The starting design is a 64-residue helical minibinder set against an HPt domain-containing protein from Pseudomonadota. Every structure and outcome here comes from a structure prediction model, and none is measured.

Target sequence: MAEANPIVDWTVFQQTRAELGPGFVRILGYFQEDGEKSVAKIEDAMRRKDAAALVIPAHTLKSEARQFGAEPLGELAEEIEFVARRSIESRLFPDQLLPAVAKLRSLYQTTMELFEKEANPLAQRRPSGNRDASNQDFGRI

Starting binder: MSAEEEELRERVAEAAILVKRMYQRAKENGEMNPEFREEFQAVLDHMEENFGEYAADLVEFFRQ

Computed backbone of the complex, before any changes:
């Protein structure tokens, strides 16, 4: 694939990993948890047609995604935040965000899968051997 | 201050946000146990080793 906009800028990701050192895996895990909540809050705000409820979760997701090098995710969250703030001022619900919010869930999931694969030693699936029971202990040891 | 120093300060400030969140989230999750405290101290030591004086405010904040 010759796409110009990688889902994760691995140079930024590894720089953040190096800066945080031994804390990186835990910090990334908290982002994954918080990111899931943010996406869910955005989806709920869209269903309830509540533009004001979009702002904080979109802002949070934007900032955190960029710290780990997830620029496309951050850009999408930034668009949602921006349109939400304008929608509050205009008092018009931003139906135009429906495609962006649908894209957000998919992009978030792909991004988190890439992060987990890269950061989680067990996600790299080093079958040095001993993880042949698929329904148990895949994080063994 | 040079452009290089300003860049370093910005990188440390960004990392500090994540370190503060690590602490806060562990606190919220009831994870302030000896294993976490050791891990967190290792993060502060790492920041100090790699950023020197630029990490001093962060380290001091948590030395309380």
């Amino acid at each position: 694939m010759a796409e110009a906009n990688p889902i994760v800028d691995w140079t930024v990701f590894q720089q953040t990993r190096a800066e945080l050192g031994p804390g990186f895996v835990r910090i990334l895990g908290y982002f994954q948890e918080d990111g899931e909540k943010s996406v869910a809050k955005i989806e709920d705000a869209m269903r309830r047609k509540d533009a004001a409820a979009l702002v904080i979760p979109a802002h949070t997701l934007k900032s955190e995604a960029r710290q780990f090098g997830a620029e496309p995710l951050g850009e999408l969250a930034e668009e949602i935040e921006f349109v939400a703030r304008r929608s509050i001022e205009s008092r018009l619900f931003p139906d135009q965000l429906l495609p962006a919010v649908a894209k957000l869930r998919s992009l978030y999931q792909t991004t988190m899968e890439l992060f987990e694969k890269e950061a989680n030693p067990l996600a790299q699936r080093r079958p040095s051997g001993n993880r042949d029971a698929s329904n148990q202990d895949f994080g063994r040891i | 201050m040079s452009a290089e120093e300003e860049e370093l300060r910005e990188r440390v400030a960004e990392a500090a946000i994540l370190v503060k969140r690590m602490y806060q989230r562990a606190k919220e999750n009831g994870e302030m146990n000896p294993e976490f405290r050791e891990e967190f101290q290792a993060v502060l030591d790492h920041m100090e080793e790699n950023f020197g004086e630029y990490a001093a405010d962060l380290v001091e904040f948590f030395r309380q």

The binder's first two helices lie across a mostly helical site. On helix 1, L18 rests among target L20, I27, Q67 and F68, and M22 covers target G23, R26 and I27. Binder R11 forms a salt bridge with target E19, R21 with target E64, and R25 with target E33 and D34. Binder E31, in a loop, joins F36 and E39 of helix 2 around target R26. Further along helix 2, A42, V43 and H46 meet the target's G21–P22 loop, and F51 leans on target E19.

Each design carries one binder edit and is compared with the parent, the best design up to that point.

The first edit is F36->S, on helix 2, where the phenyl ring lies against target R26. The calculation strongly disfavors it. S36 hydrogen-bonds to R26 instead, while binder E14 loses its backbone hydrogen bond to target Q67 and binder H46 leaves target L20. Removing so much side chain may loosen the fit, though the contacts do not fully explain so large a drop.

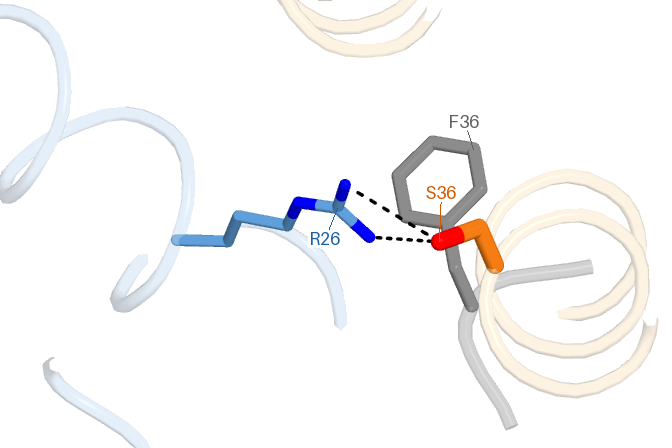
F36->S beside target R26, with the old side chain in gray, the new one in orange and target residues in blue. Here and below, any dashes link polar atoms that lie close in one sampled model; a bond that most other predictions lack is treated as absent in the text.

L18->K puts a charge on helix 1, where leucine touches target L20, I27, Q67 and F68. This design is neither favored nor disfavored. K18 gives up F68, keeps the other neighbors and hydrogen-bonds to Q67. Its methylene chain probably stands in for leucine while the amine finds a polar partner.

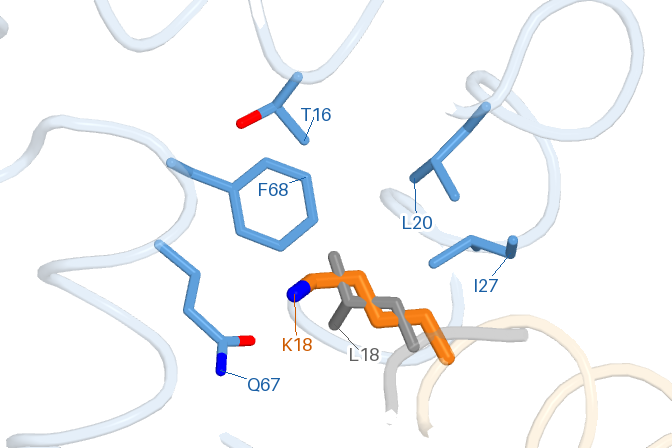
L18->K among target T16, L20, I27, Q67 and F68.

F51->Y adds a hydroxyl to the helix 2 ring that leans on target E19. The calculation is indifferent. Y51 rests on E19 just as phenylalanine does, which suggests that the shared ring supplies the contact and the hydroxyl adds little.

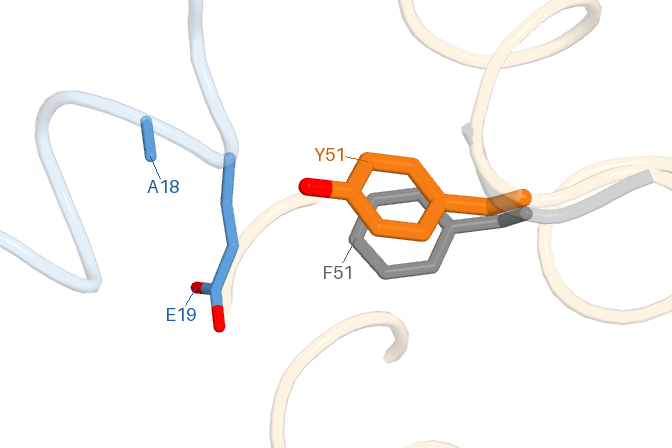
F51->Y near target A18 and E19.

Next is V43->W, at a helix 2 valine that touches target P22. It is heavily disfavored, and the model cannot place the binder with confidence. There are no reliable new contacts to read, but an indole is probably too bulky for a spot so close to the target's loop.

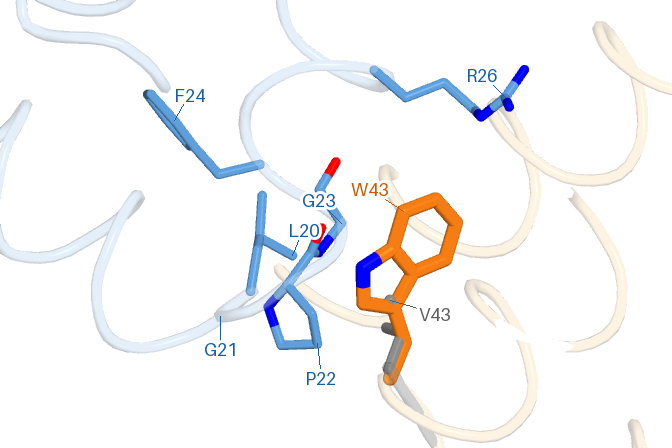
V43->W laid onto the parent's pose, with target L20 through F24 and R26.

E39->D shortens a helix 2 glutamate that both lies along target R26 and forms a salt bridge with it. The parent is favored over this design. D39 keeps the bridge but not the close packing, and binder E31 loses its own bridge to R26. Charge alone appears insufficient here.

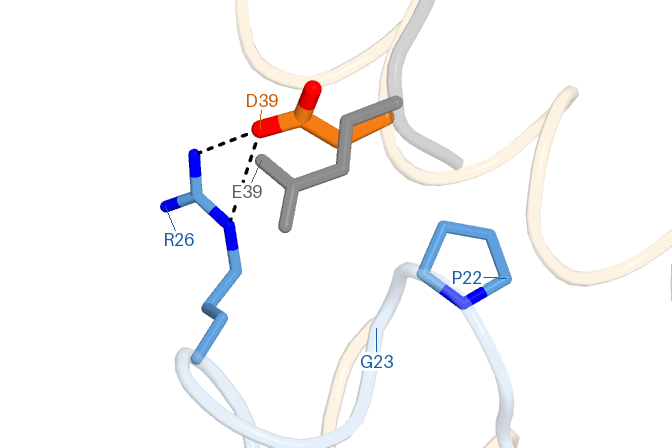
E39->D with target P22, G23 and R26.

E39->I replaces the same partner of target R26 with a branched hydrocarbon. The calculation disfavors it. I39 has no salt bridge and only grazes target P22, G23 and R26. A side chain that branches next to the backbone may be poorly shaped to lie along the arginine.

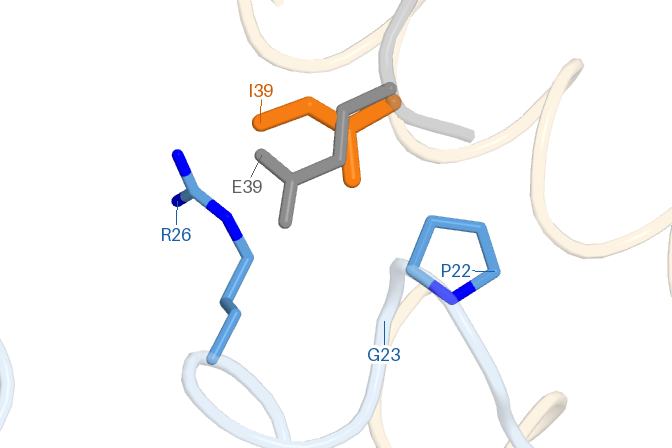
E39->I facing target P22, G23 and R26.

On helix 1, R21->K alters an arginine that rests against target E64 and pairs with its charge. The outcome is essentially unchanged. K21 keeps the salt bridge without the packing, so the positive charge is plausibly the useful part.

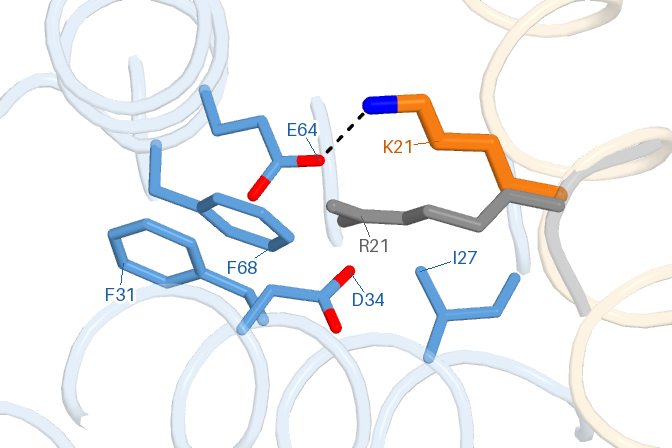
R21->K with target E64 and nearby I27, F31, D34 and F68.

F36->D swaps the ring over target R26 for a short acid. This edit is disfavored. Despite its opposite charge, D36 makes only glancing contact with R26, and binder E31 loses both its bridge to R26 and its hydrogen bond to target Y30. The new acid may unsettle the existing one without replacing it.

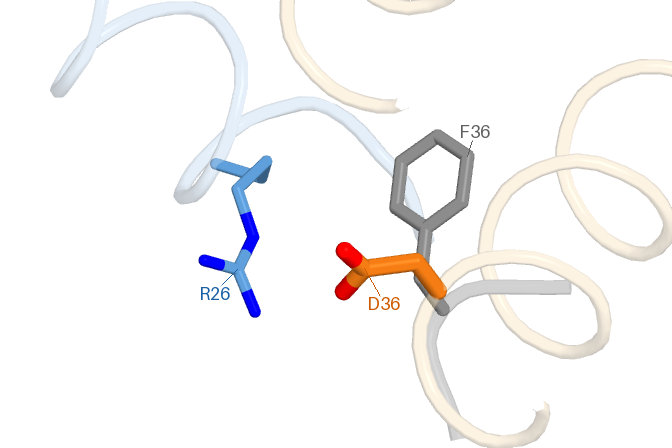
F36->D next to target R26.

With E39->L, the glutamate that lies along and pairs with target R26 becomes leucine. The calculation rates it level with the parent. L39 sits against target P22 and R26, although binder E31 and F36 lose their contacts with that arginine. Aspartate and isoleucine both fail to pack closely here, so snug contact with R26 seems to matter more than charge at this position.

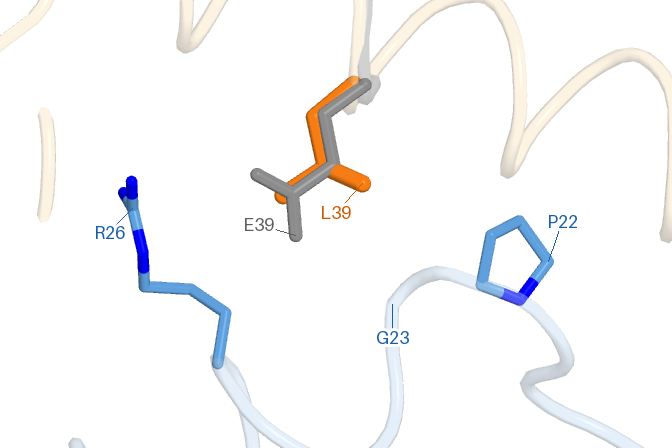
L39 in place of E39, beside target P22, G23 and R26.

F36->Y extends the ring that covers target R26 by a hydroxyl. The design comes out disfavored. Y36 still lies against R26 and no other contact changes, so the contacts leave this result unexplained.

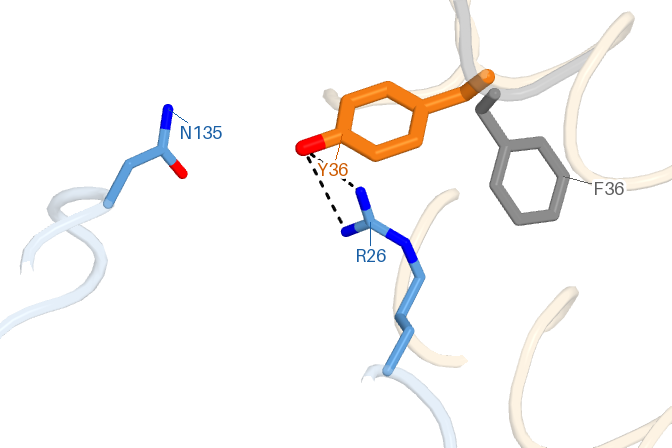
F36->Y with target R26 and N135.

F36->R puts an arginine where phenylalanine meets the target's own R26. The calculation has no clear preference between this design and the parent. The pose shifts, with R36 resting on target Y30 and forming a salt bridge to target E33. Binder L18 leaves target L20 and I27 for E64, and binder V12 reaches target E19. The new contacts probably offset the lost ones.

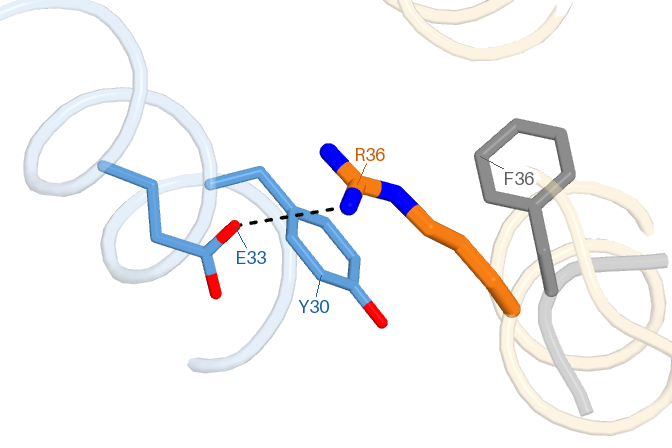
F36->R with target Y30 and E33, the parent binder laid onto the new pose.

V43->I adds a carbon to the valine touching target P22. It is disfavored by the calculation. I43 contacts both P22 and target G23, while binder H46 comes away from target L20. Taken with tryptophan, this suggests that even a little extra bulk crowds the site.

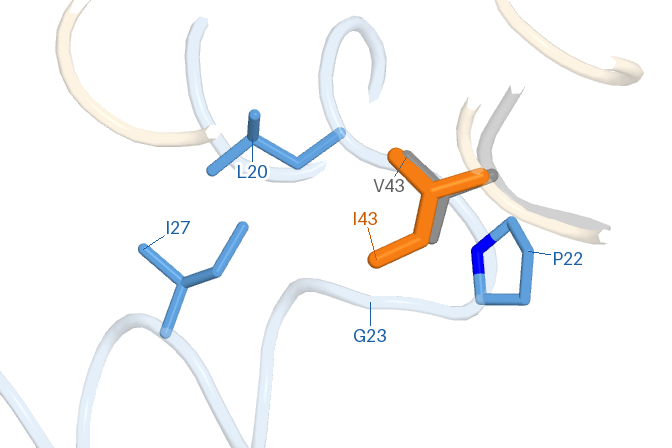
V43->I near target L20, P22, G23 and I27.

L18->I moves the branch point of the leucine set among target L20, I27, Q67 and F68. Neither version is favored over the other. I18 loses only F68. Binder R21 gains a hydrogen bond to target Q67, and binder E14 loses one. As with lysine, reaching F68 looks dispensable when the other neighbors stay covered.

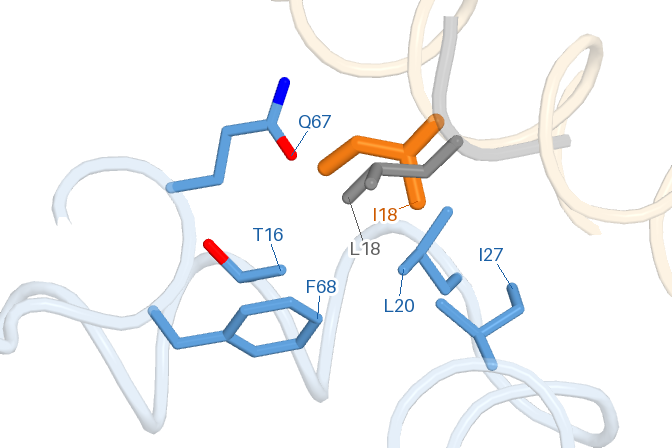
L18->I among target T16, L20, I27, Q67 and F68.

H46->S removes a helix 2 imidazole that lies over target L20, G21 and P22 and hydrogen-bonds to the backbone of target A18 and G21. The calculation treats the change as neutral. S46 bonds to the backbone of target E19 instead, binder V43 loses target P22, and binder E39 gains target G23. A small polar group that still engages the backbone may be enough.

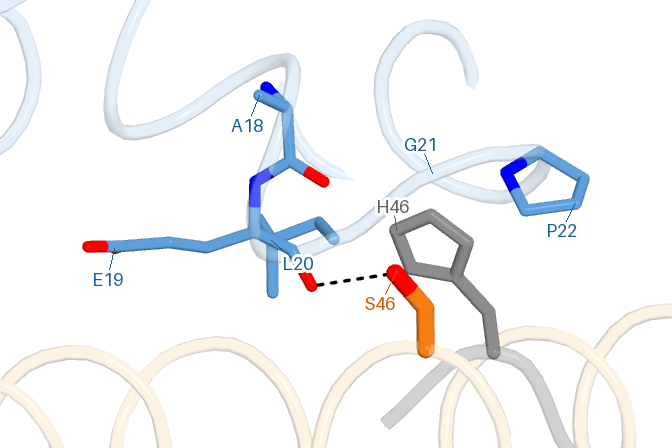
H46->S alongside target A18 through P22.

V43->T exchanges one methyl for a hydroxyl on the valine touching target P22. The calculation favors this design, and it becomes the parent. T43 sits against target G23 and hydrogen-bonds to its backbone. Glycine leaves its backbone exposed, and threonine can likely use that polar partner without the extra bulk of isoleucine or tryptophan.

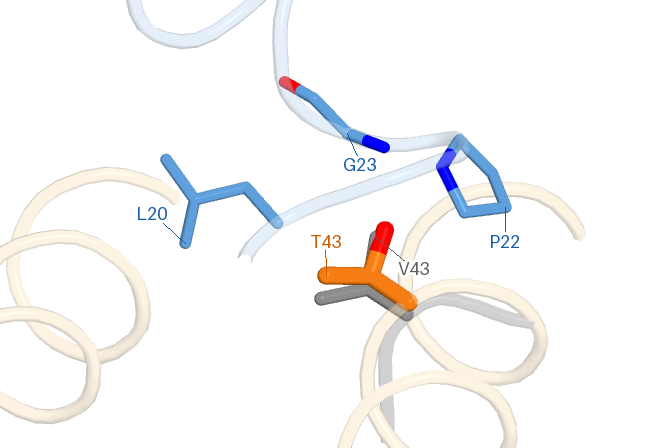
V43->T with target L20, P22 and G23.

On the T43 parent, E60->D shortens a helix 3 acid that has no lasting contact with the target. The result is a tie. D60 also stays clear of the target, consistent with a conservative edit away from the interface.

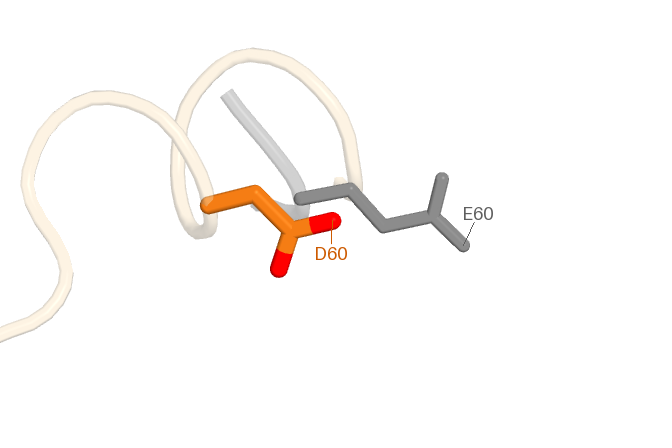
E60->D, with no target residue close enough to draw.

E14->L changes a helix 1 residue linked to target Q67 by a backbone hydrogen bond. The calculation leans neither way. L14 keeps that bond, presumably because it does not depend on the binder's side chain.

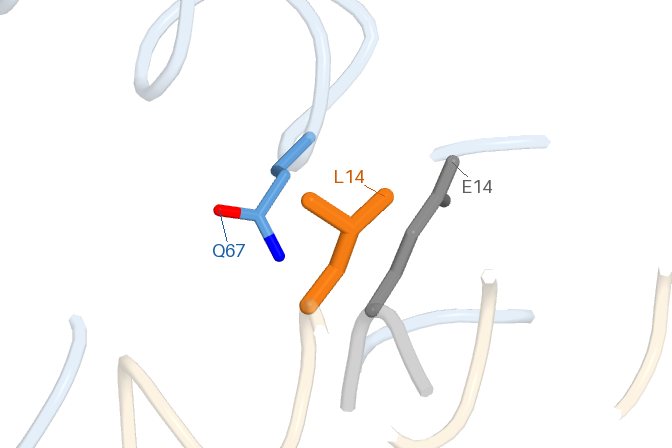
E14->L beside target Q67.

N50->V replaces a helix 2 asparagine that only brushes target A18. This edit is favored and is carried forward with T43. V50 touches A18 just as lightly, so the contacts do not account for the gain. An effect within the binder is possible but unproven.

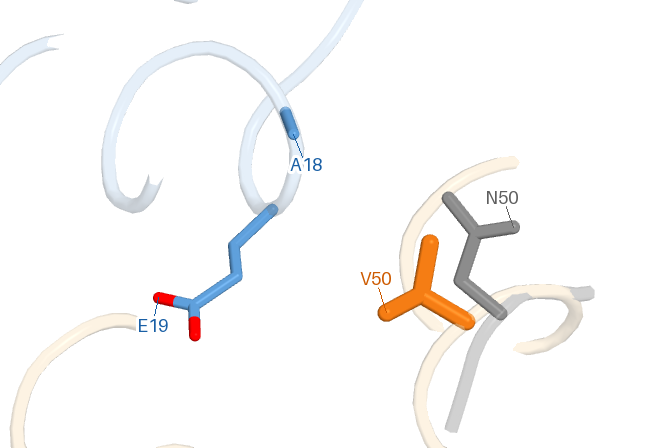
N50->V near target A18 and E19.

D57->P places proline in helix 3, at an aspartate with no persistent target contact. The design is no more favored than its parent, which stays. P57 likewise makes no lasting contact, and any backbone constraint it adds seems not to reach the interface.

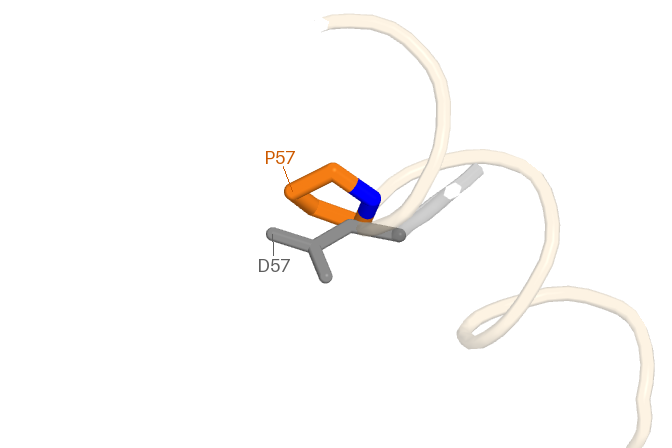
D57->P, with no target residue near enough to show.

The best design overall carries V43->T and N50->V. It is favored over the start, and its interface is predicted with confidence.

Final binder: MSAEEEELRERVAEAAILVKRMYQRAKENGEMNPEFREEFQATLDHMEEVFGEYAADLVEFFRQ

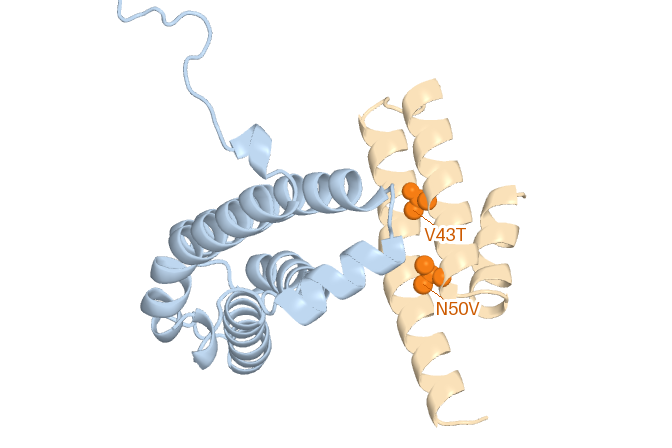
The final complex, with the target in pale blue, the binder in pale orange and the side chains that differ from the start as orange spheres.

Against this target, the predictions favor a close-fitting nonpolar center bordered by complementary charges. On helix 1, binder position 18 works with hydrocarbon over target L20 and I27, whether from leucine, isoleucine or the stem of lysine, and position 21 works with either arginine or lysine facing target E64. Binder R11, M22, R25 and E31 also carry the modelled interface, but they are never edited, so their requirements are unknown.

Around target R26, the predictions favor a binder side chain at 39 that packs closely, glutamate or leucine, over aspartate or isoleucine. Phenylalanine suits position 36, and arginine matches it only in a shifted pose. Serine, aspartate and even tyrosine are best avoided there.

Near target P22 and G23, the predictions favor threonine at binder position 43, compact and able to bond to the backbone, and disfavor the larger side chains tried, above all tryptophan. Position 46 accepts histidine or serine bonded to the target's backbone, position 51 accepts phenylalanine or tyrosine over target E19, and valine is favored over asparagine at 50 for reasons the contacts do not reveal.